The target was a DUF3168 domain-containing protein, possibly a single domain of it. Its binding site consisted largely of loops, bordered by helices.

Target sequence: MVEKTIKDYLQTSLGIPVRLEEEDNLGNEYVLIEKTGSGAEDHIKRATLAIQSYSMSLYGAAELNERVKEAMEKCIELDDICRCDLNSDYNYTDTSRKKYRYQAVFDIVHY

Starting antibody Fv: VH: QVQLVQSGAEVKKPGSSVKVSCKASGYTFTDYFIHWVRQAPGQGLEWIGYIVPGDGNTEYNQKFKDKATITADESTNTAYMELSSLRSEDTAVYYCARALTSLDYWGQGTLVTVSS VL: DIQMTQSPSTLSASVGDRVTITCSASSSISYVHWYQQKPGKAPKLLIYTTNKLQSGVPARFSGSGSGTEFTLTISSLQPDDFATYYCHQSYLNPMTFGQGTKVEVK

Modelled complex:
Amino acid sequence: MVEKTIKDYLQTSLGIPVRLEEEDNLGNEYVLIEKTGSGAEDHIKRATLAIQSYSMSLYGAAELNERVKEAMEKCIELDDICRCDLNSDYNYTDTSRKKYRYQAVFDIVHY
Amino acid sequence: QVQLVQSGAEVKKPGSSVKVSCKASGYTFTDYFIHWVRQAPGQGLEWIGYIVPGDGNTEYNQKFKDKATITADESTNTAYMELSSLRSEDTAVYYCARALTSLDYWGQGTLVTVSS
Amino acid sequence: DIQMTQSPSTLSASVGDRVTITCSASSSISYVHWYQQKPGKAPKLLIYTTNKLQSGVPARFSGSGSGTEFTLTISSLQPDDFATYYCHQSYLNPMTFGQGTKVEVK
């Protein structure tokens, strides 16, 4: 699963909790990864990942989002990743959880 | 200038409740969580919980979940913490603090004394 | 819950001394924050995310560490530095503080 590959990569790169789903005990800053789309053609897989940066301030979420984008620029160095393109990013305060959040969306081509 | 000003000291009897206020100024109230931390006399610091201003979402240390209720009023830029069913071991200084990556600005503290 | 243990609990020092305080976490964490508290006063943030000085904090304060072991160093102790120091983890809830290290005059 490419989202697990990216989760493990980002957790190592950022040194903070990175998860595929919300957990009750996450602290002052953490990252959630949601796969919002996928496809496959001729043994080449595509995925769209929404990478969500949470913090206890709006400024903190924006700064964490920048660190996520910097780390993701290098994810093509992973064996399984062919391309990793930033689609968009924006302030996306989580209305369901009502927490400060930025979201960066990546289009990934992987093996 | 970021400032958190808390309500004054309280002396309460066991079984009663107290509501401590924390008025914020010098920044956008709804951009930062407000945390509450206590310090019993001669003791260290214990985290109670926080509130997300504007929407009222809270998180509590399980130790205080049945003791403390944290609220906020964004029209007055004020956070509140109510302590219920007070006992002598609830005697402490209670601080509010603004969160960034850490707790960067603190209120002056409110001493709550519980005695017969 | 992540337990934070400071060492030493009390430290006697003279002006000009190099002071080192350690903080051990019961499991690996990203970073710690350090606070100074003087009697009758609120805690004051000194260092956030292990090694970054808060605005207005003198350069004689520094922090380092990773994983489970973190340190606060005062390179040349000043009279204003006699206080109690706390480390703080915000990696997982409940957030926890070390028990404190009192730095007192020798």
């Amino acid at each position: 699963m490419v989202e697990k590959t990216i989760k493990d990569y980002l957790q190592t790169s950022l040194g903070i909790p990175v998860r595929l789903e919300e957990e009750d005990n996450l602290g002052n800053e953490y990252v959630l990864i949601e796969k919002t789309g996928s496809g496959a053609e001729d043994h080449i897989k595509r995925a769209t990942l929404a990478i969500q940066s949470y913090s206890m301030s709006l400024y903190g979420a924006a700064e964490l989002n920048e660190r996520v984008k910097e780390a993701m620029e290098k994810c093509i160095e992973l064996d399984d990743i062919c391309r990793c393109d930033l689609n968009s990013d924006y302030n996306y305060t989580d209305t369901s959880r009502k927490k400060y959040r930025y979201q960066a969306v990546f289009d990934i081509v992987h093996y | 200038q970021v400032q958190l000003v808390q309500s004054g000291a309280e002396v309460k009897k066991p079984g009663s409740s107290v509501k401590v206020s924390c008025k914020a100024s010098g920044y956008t109230f709804t951009d930062y969580f407000i945390h509450w931390v206590r310090q019993a006399p001669g003791q260290g610091l214990e985290w109670i919980g926080y509130i997300v201003p504007g929407d009222g979402n809270t998180e509590y240390n399980q130790k205080f979940k049945d003791k403390a209720t944290i609220t906020a009023d964004e029209s007055t830029n004020t956070a509140y913490m109510e302590l219920s069913s007070l006992r002598s071991e609830d005697t402490a200084v209670y601080y509010c603090a603004r969160a960034l990556t850490s707790l960067d600005y603190w209120g002056q503290g409110t001493l709550v004394t519980v005695s017969s | 819950d992540i337990q934070m243990t400071q060492s030493p609990s009390t430290l006697s020092a003279s002006v000009g001394d190099r002071v080192t305080i350690t903080c051990s976490a019961s499991s690996s964490i990203s970073y710690v924050h350090w606070y100074q508290q003087k009697p009758g006063k609120a805690p004051k943030l000194l260092i956030y995310t292990t090694n970054k000085l808060q605005s207005g904090v003198p350069a004689r304060f520094s922090g380092s560490g990773s994983g489970t072991e973190f340190t606060l160093t005062i390179s040349s102790l000043q009279p204003d530095d006699f206080a109690t120091y706390y480390c703080h983890q915000s990696y997982l809830n409940p957030m926890t503080f070390g028990q404190g290290t009192k730095v007192e005059v020798k």

Numbering runs sequentially along each chain, and numbered residues without a heavy-chain or light-chain label are the target's. All structures and effects came from computation, not experiment.

## Step 1

Light-chain tyrosine 31 to glutamine and leucine 92 to threonine were predicted to weaken binding greatly. The tyrosine had hydrogen-bonded to Asn28 and Glu29, and the leucine had rested on Asn25 and Leu26. No reliable pose emerged, perhaps because the smaller, polar replacements covered less surface.

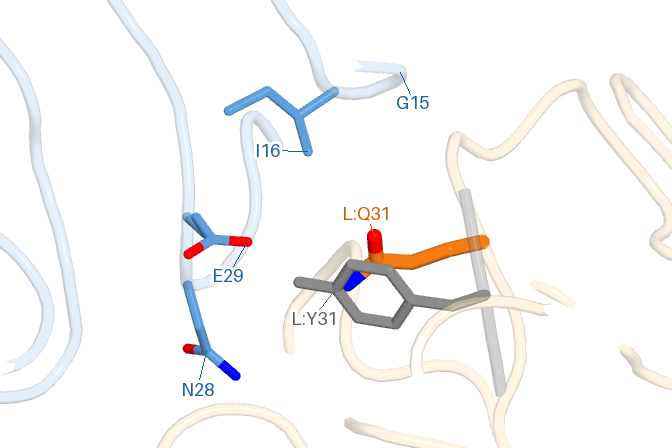
Light-chain tyrosine 31 to glutamine near Gly15, Ile16, Asn28 and Glu29, with old side chains gray, new ones orange and target residues blue. In every panel, a dashed line is a polar contact in that particular model; some don't hold up in repeat predictions, and the text doesn't count them.

## Step 2

With heavy-chain aspartate 31 to lysine and tyrosine 50 to leucine, plus light-chain asparagine 93 to aspartate, the modelled interaction got much weaker. The original residues had touched Leu58 and Tyr100, Met56, and Asn25 and Leu26, respectively. The variant could not be placed confidently, leaving the cause open.

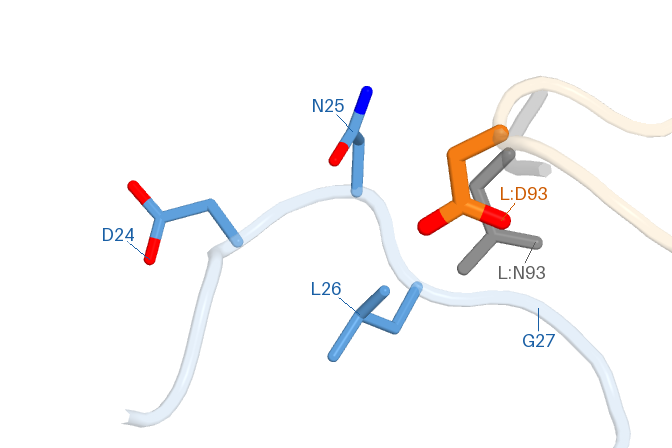
Light-chain asparagine 93 to aspartate, overlaid on the earlier pose beside Asp24, Asn25, Leu26 and Gly27.

## Step 3

Heavy-chain aspartate 31 to leucine and phenylalanine 33 to asparagine were predicted to strengthen binding greatly, and both were kept. The pose shifted. Leucine lay against Tyr59, replacing aspartate's backbone hydrogen bonds to Leu58 and Tyr100. Asparagine gave up phenylalanine's packing on Met56 and Tyr100 but bonded to the Met56 backbone, while heavy-chain Asp55 and Asn57 gained hydrogen bonds to Tyr100. Covering an aromatic ring with a nonpolar side chain plausibly helped.

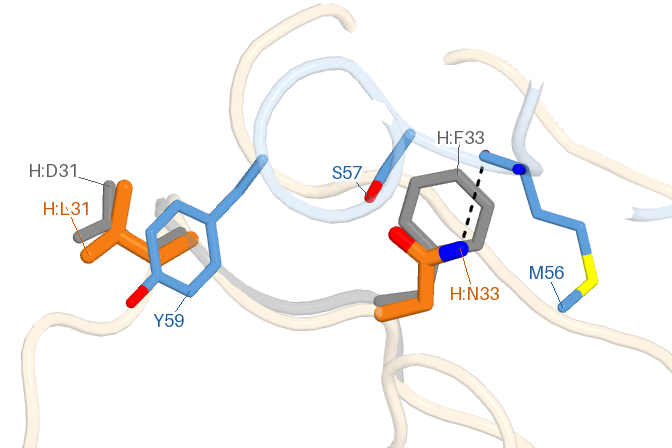
Heavy-chain phenylalanine 33 to asparagine and aspartate 31 to leucine near Met56, Ser57 and Tyr59, with the old binder overlaid on the new pose.

## Step 4

The modelled interaction got stronger with light-chain threonine 49 to isoleucine, tyrosine 91 to phenylalanine and leucine 92 to alanine, all carried forward. Isoleucine reached Gly15 and Ile16, where threonine had lacked steady contact. Phenylalanine still covered Pro17, Leu26 and Gly27 but lost tyrosine's hydrogen bond to the Asn25 backbone. Alanine, like leucine, only grazed the target. Added nonpolar contact may have contributed, as may a new hydrogen bond from light-chain Lys52 to the Ser13 backbone.

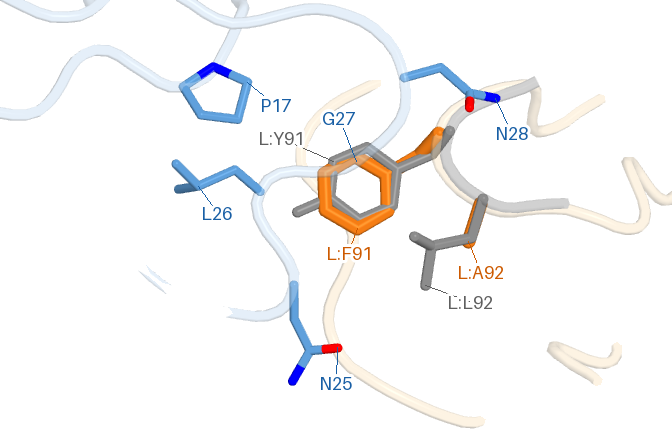
Light-chain tyrosine 91 to phenylalanine and leucine 92 to alanine beside Pro17 and Asn25 through Asn28.

## Step 5

Heavy-chain tyrosine 50 to asparagine and asparagine 57 to tyrosine, with light-chain asparagine 93 to serine, sharply weakened predicted binding. The tyrosine had leaned on Met56, and the asparagines had hydrogen-bonded to Tyr100 and Asn28, respectively. With no dependable pose, these possible losses could not be separated.

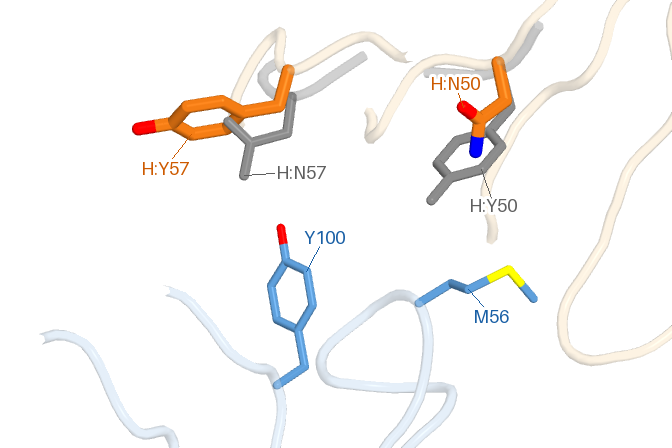
Heavy-chain asparagine 57 to tyrosine and tyrosine 50 to asparagine, overlaid on the earlier pose near Met56 and Tyr100.

## Step 6

Combining heavy-chain tyrosine 50 to valine with light-chain phenylalanine 91 to tyrosine made the modelled interaction far weaker. The pose was uncertain. Tyrosine had already been tolerated at light-chain position 91, so the likelier cause was valine, which lacks the ring that had met Met56.

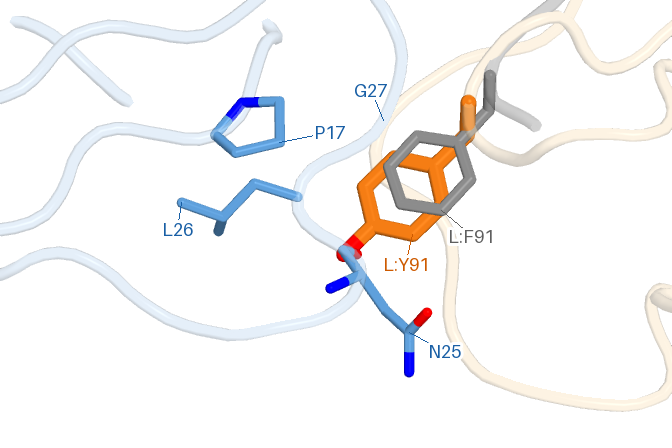
Light-chain phenylalanine 91 to tyrosine near Pro17, Asn25, Leu26 and Gly27.

## Step 7

Heavy-chain valine 52 to isoleucine and threonine 101 to asparagine were predicted to strengthen binding, giving a new best design so far. Valine had only brushed the target, whereas the longer isoleucine settled against Ser57 and Tyr100. Asparagine kept threonine's hydrogen bond to Glu29 and also reached Met56. The closer fit apparently outweighed the Met56 contacts lost by heavy-chain Asn33 and light-chain Met95.

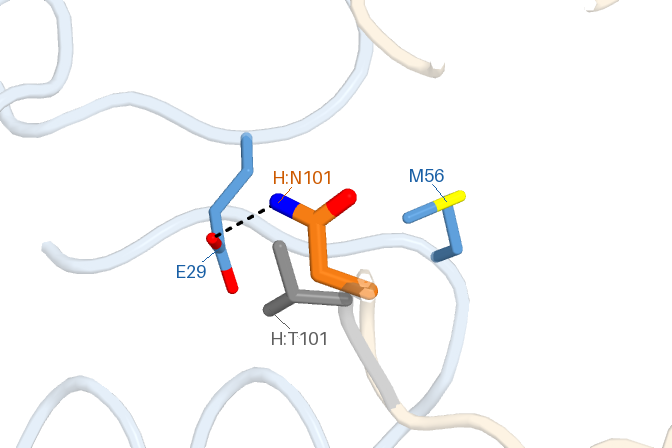
Heavy-chain threonine 101 to asparagine beside Glu29 and Met56.

## Step 8

Predicted binding weakened greatly with light-chain serine 30 to threonine and tyrosine 31 to glycine. Serine had touched Pro17, and tyrosine had covered Ile16. No trustworthy pose resulted, but glycine, lacking a side chain, probably left Ile16 more exposed and the binder's loop more flexible.

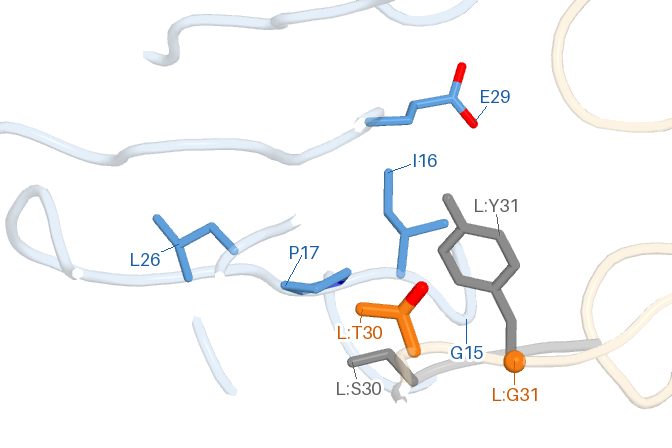
Light-chain serine 30 to threonine and tyrosine 31 to glycine, overlaid on the earlier pose near Gly15, Ile16, Pro17, Leu26 and Glu29.

## Step 9

Heavy-chain leucine 31 to asparagine and tyrosine 32 to serine left the modelled interaction much weaker. Both original residues had packed against Tyr59. In a shifted pose, asparagine met Leu58 and serine's backbone bonded to Tyr100, while heavy-chain Tyr50 left Met56. This resembled the starting arrangement, suggesting that nonpolar contact with Tyr59 helped hold the newer one.

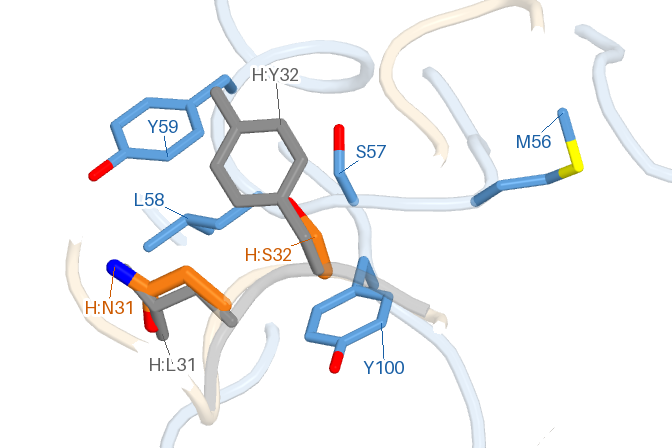
Heavy-chain leucine 31 to asparagine and tyrosine 32 to serine near Met56 through Tyr59 and Tyr100, with the old binder overlaid on the new pose.

## Step 10

Light-chain phenylalanine 91 to tyrosine and methionine 95 to glutamate were predicted to weaken binding considerably. Tyrosine kept the ring's contacts and added a hydrogen bond to the Asn25 backbone. Glutamate, like methionine, only skimmed Asn28 and Met56, so its charge may have lacked a partner. Light-chain Lys52 also lost Ser13 and lay near the similarly charged Arg67.

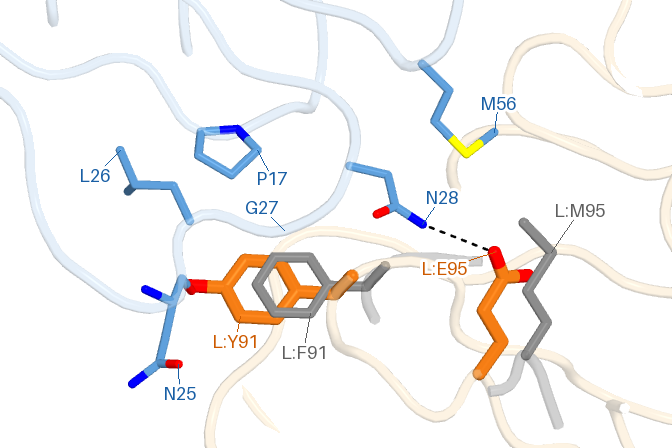
Light-chain phenylalanine 91 to tyrosine and methionine 95 to glutamate near Pro17, Asn25 through Asn28, and Met56.

## Step 11

After light-chain tyrosine 31 to isoleucine and isoleucine 49 to proline, the modelled interaction was far weaker. The new isoleucine still met Ile16, but proline lost the packing on Gly15 and Ile16, and light-chain Lys52 lost Ser13. Those losses seemed to outweigh new hydrogen bonds to Ser55 and Glu29 elsewhere.

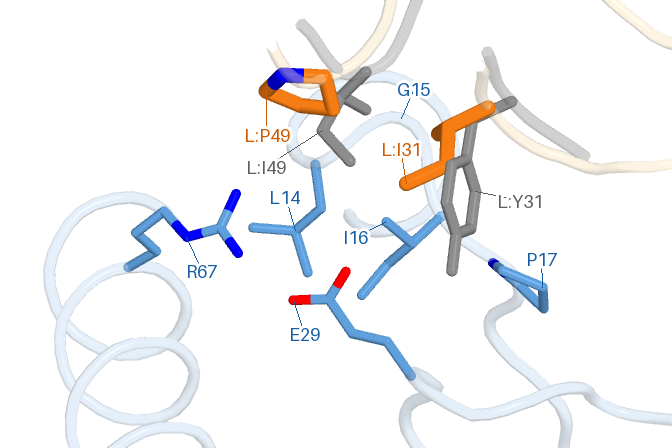
Light-chain tyrosine 31 to isoleucine and isoleucine 49 to proline near Leu14 through Pro17, Glu29 and Arg67.

## Step 12

Heavy-chain isoleucine 52 to valine and leucine 100 to threonine, with light-chain phenylalanine 91 to tryptophan, greatly weakened predicted binding. Valine kept Tyr100 but lost Ser57. Threonine still touched Tyr59 and Gly60, trading leucine's packing on Glu63 for a hydrogen bond. Tryptophan added contact with Asn25 and a bond to the Leu26 backbone, while light-chain Lys52 lost Ser13. The new polar contacts apparently did not compensate.

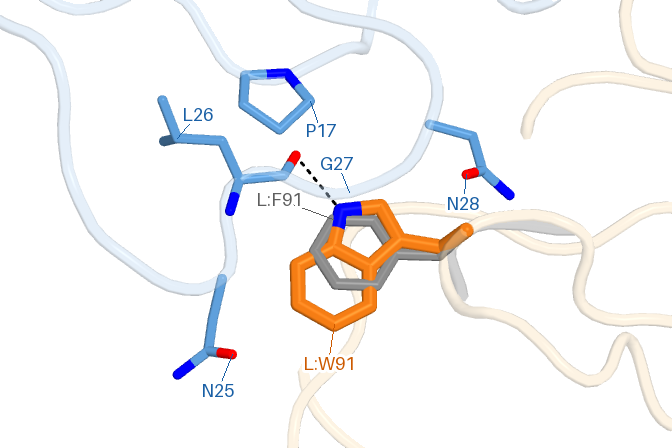
Light-chain phenylalanine 91 to tryptophan beside Pro17 and Asn25 through Asn28.

## Step 13

The modelled interaction got much weaker with heavy-chain leucine 31 to isoleucine and light-chain phenylalanine 91 to tryptophan. Isoleucine stayed on Tyr59, and tryptophan again added contacts with Asn25 and Leu26. The contacts did not explain the decline, though the bulkier ring may have fitted poorly.

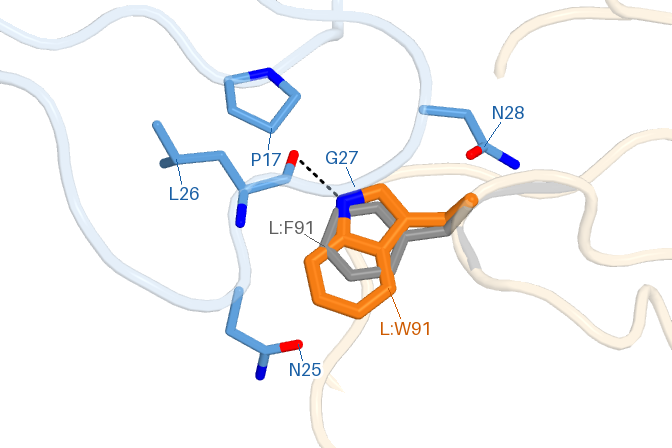
Light-chain phenylalanine 91 to tryptophan near Pro17, Asn25, Leu26, Gly27 and Asn28.

## Step 14

Heavy-chain tyrosine 32 to phenylalanine and light-chain phenylalanine 91 to alanine were predicted to weaken binding sharply. The pose could not be settled. The first mutation removed only a hydroxyl from a residue touching Tyr59, so losing the whole ring over Leu26 and Gly27 seemed the likelier cause.

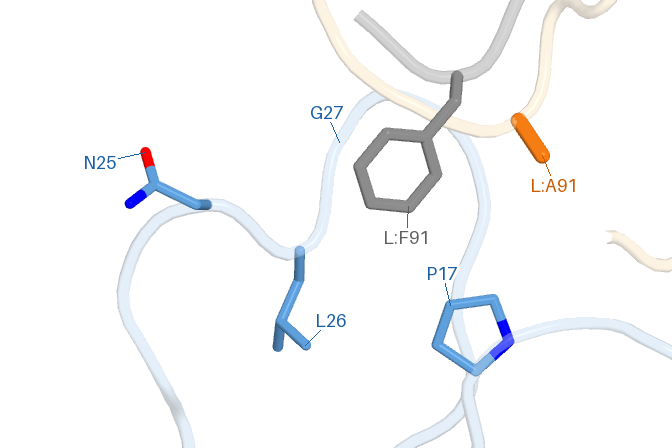
Light-chain phenylalanine 91 to alanine near Pro17, Asn25, Leu26 and Gly27.

## Step 15

With heavy-chain tyrosine 50 to valine, plus light-chain serine 30 to valine and lysine 52 to arginine, predicted binding became far weaker. The original residues had engaged Met56, Pro17 and the Ser13 backbone, respectively. As in every variant replacing this tyrosine, no convincing pose appeared, although that mutation was never tested alone.

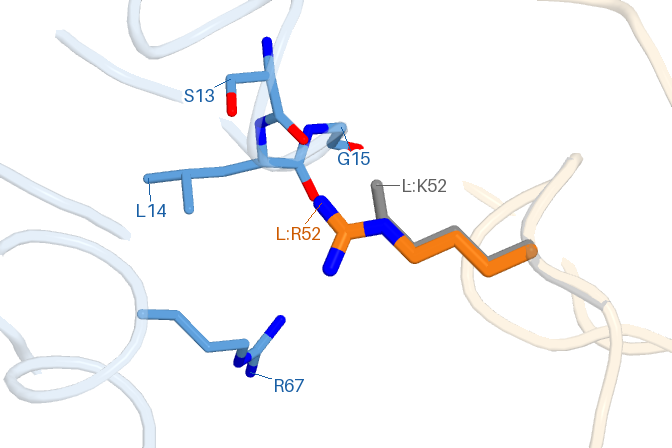
Light-chain lysine 52 to arginine, overlaid on the earlier pose near Ser13, Leu14, Gly15 and Arg67.

## What the predictions favored

The best design overall combined the mutations of steps 3, 4 and 7. It had a confidently modelled interface and was predicted to bind far more strongly than the start.

Final sequence: VH: QVQLVQSGAEVKKPGSSVKVSCKASGYTFTLYNIHWVRQAPGQGLEWIGYIIPGDGNTEYNQKFKDKATITADESTNTAYMELSSLRSEDTAVYYCARALNSLDYWGQGTLVTVSS VL: DIQMTQSPSTLSASVGDRVTITCSASSSISYVHWYQQKPGKAPKLLIYITNKLQSGVPARFSGSGSGTEFTLTISSLQPDDFATYYCHQSFANPMTFGQGTKVEVK

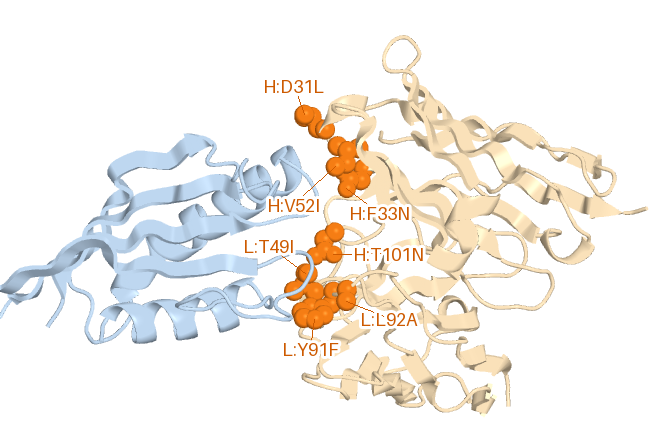
The final complex, with the target pale blue, the binder pale orange and side chains differing from the start as orange spheres.

Because mutations always came in groups, individual preferences remained inferences. The predictions favored large, mostly nonpolar heavy-chain side chains: Leu31, Tyr32 and Leu100 around the target's Tyr59, Tyr50 on Met56, and Ile52 against Ser57 and Tyr100. In the light chain, they favored Tyr31 and Ile49 over the target's Ile16, and Phe91 over Leu26 and Gly27.

Hydrogen bonds complemented this packing, linking heavy-chain Asp55 and Asn57 to the target's Tyr100, heavy-chain Asn101 to Glu29, light-chain Lys52 to the Ser13 backbone, and light-chain Ser90, Phe91 and Asn93 to Asn28.

The predictions argued against replacing heavy-chain Tyr50, putting small polar residues beside the target's Tyr59, shrinking or enlarging light-chain Phe91, and giving up snug nonpolar packing for extra hydrogen bonds.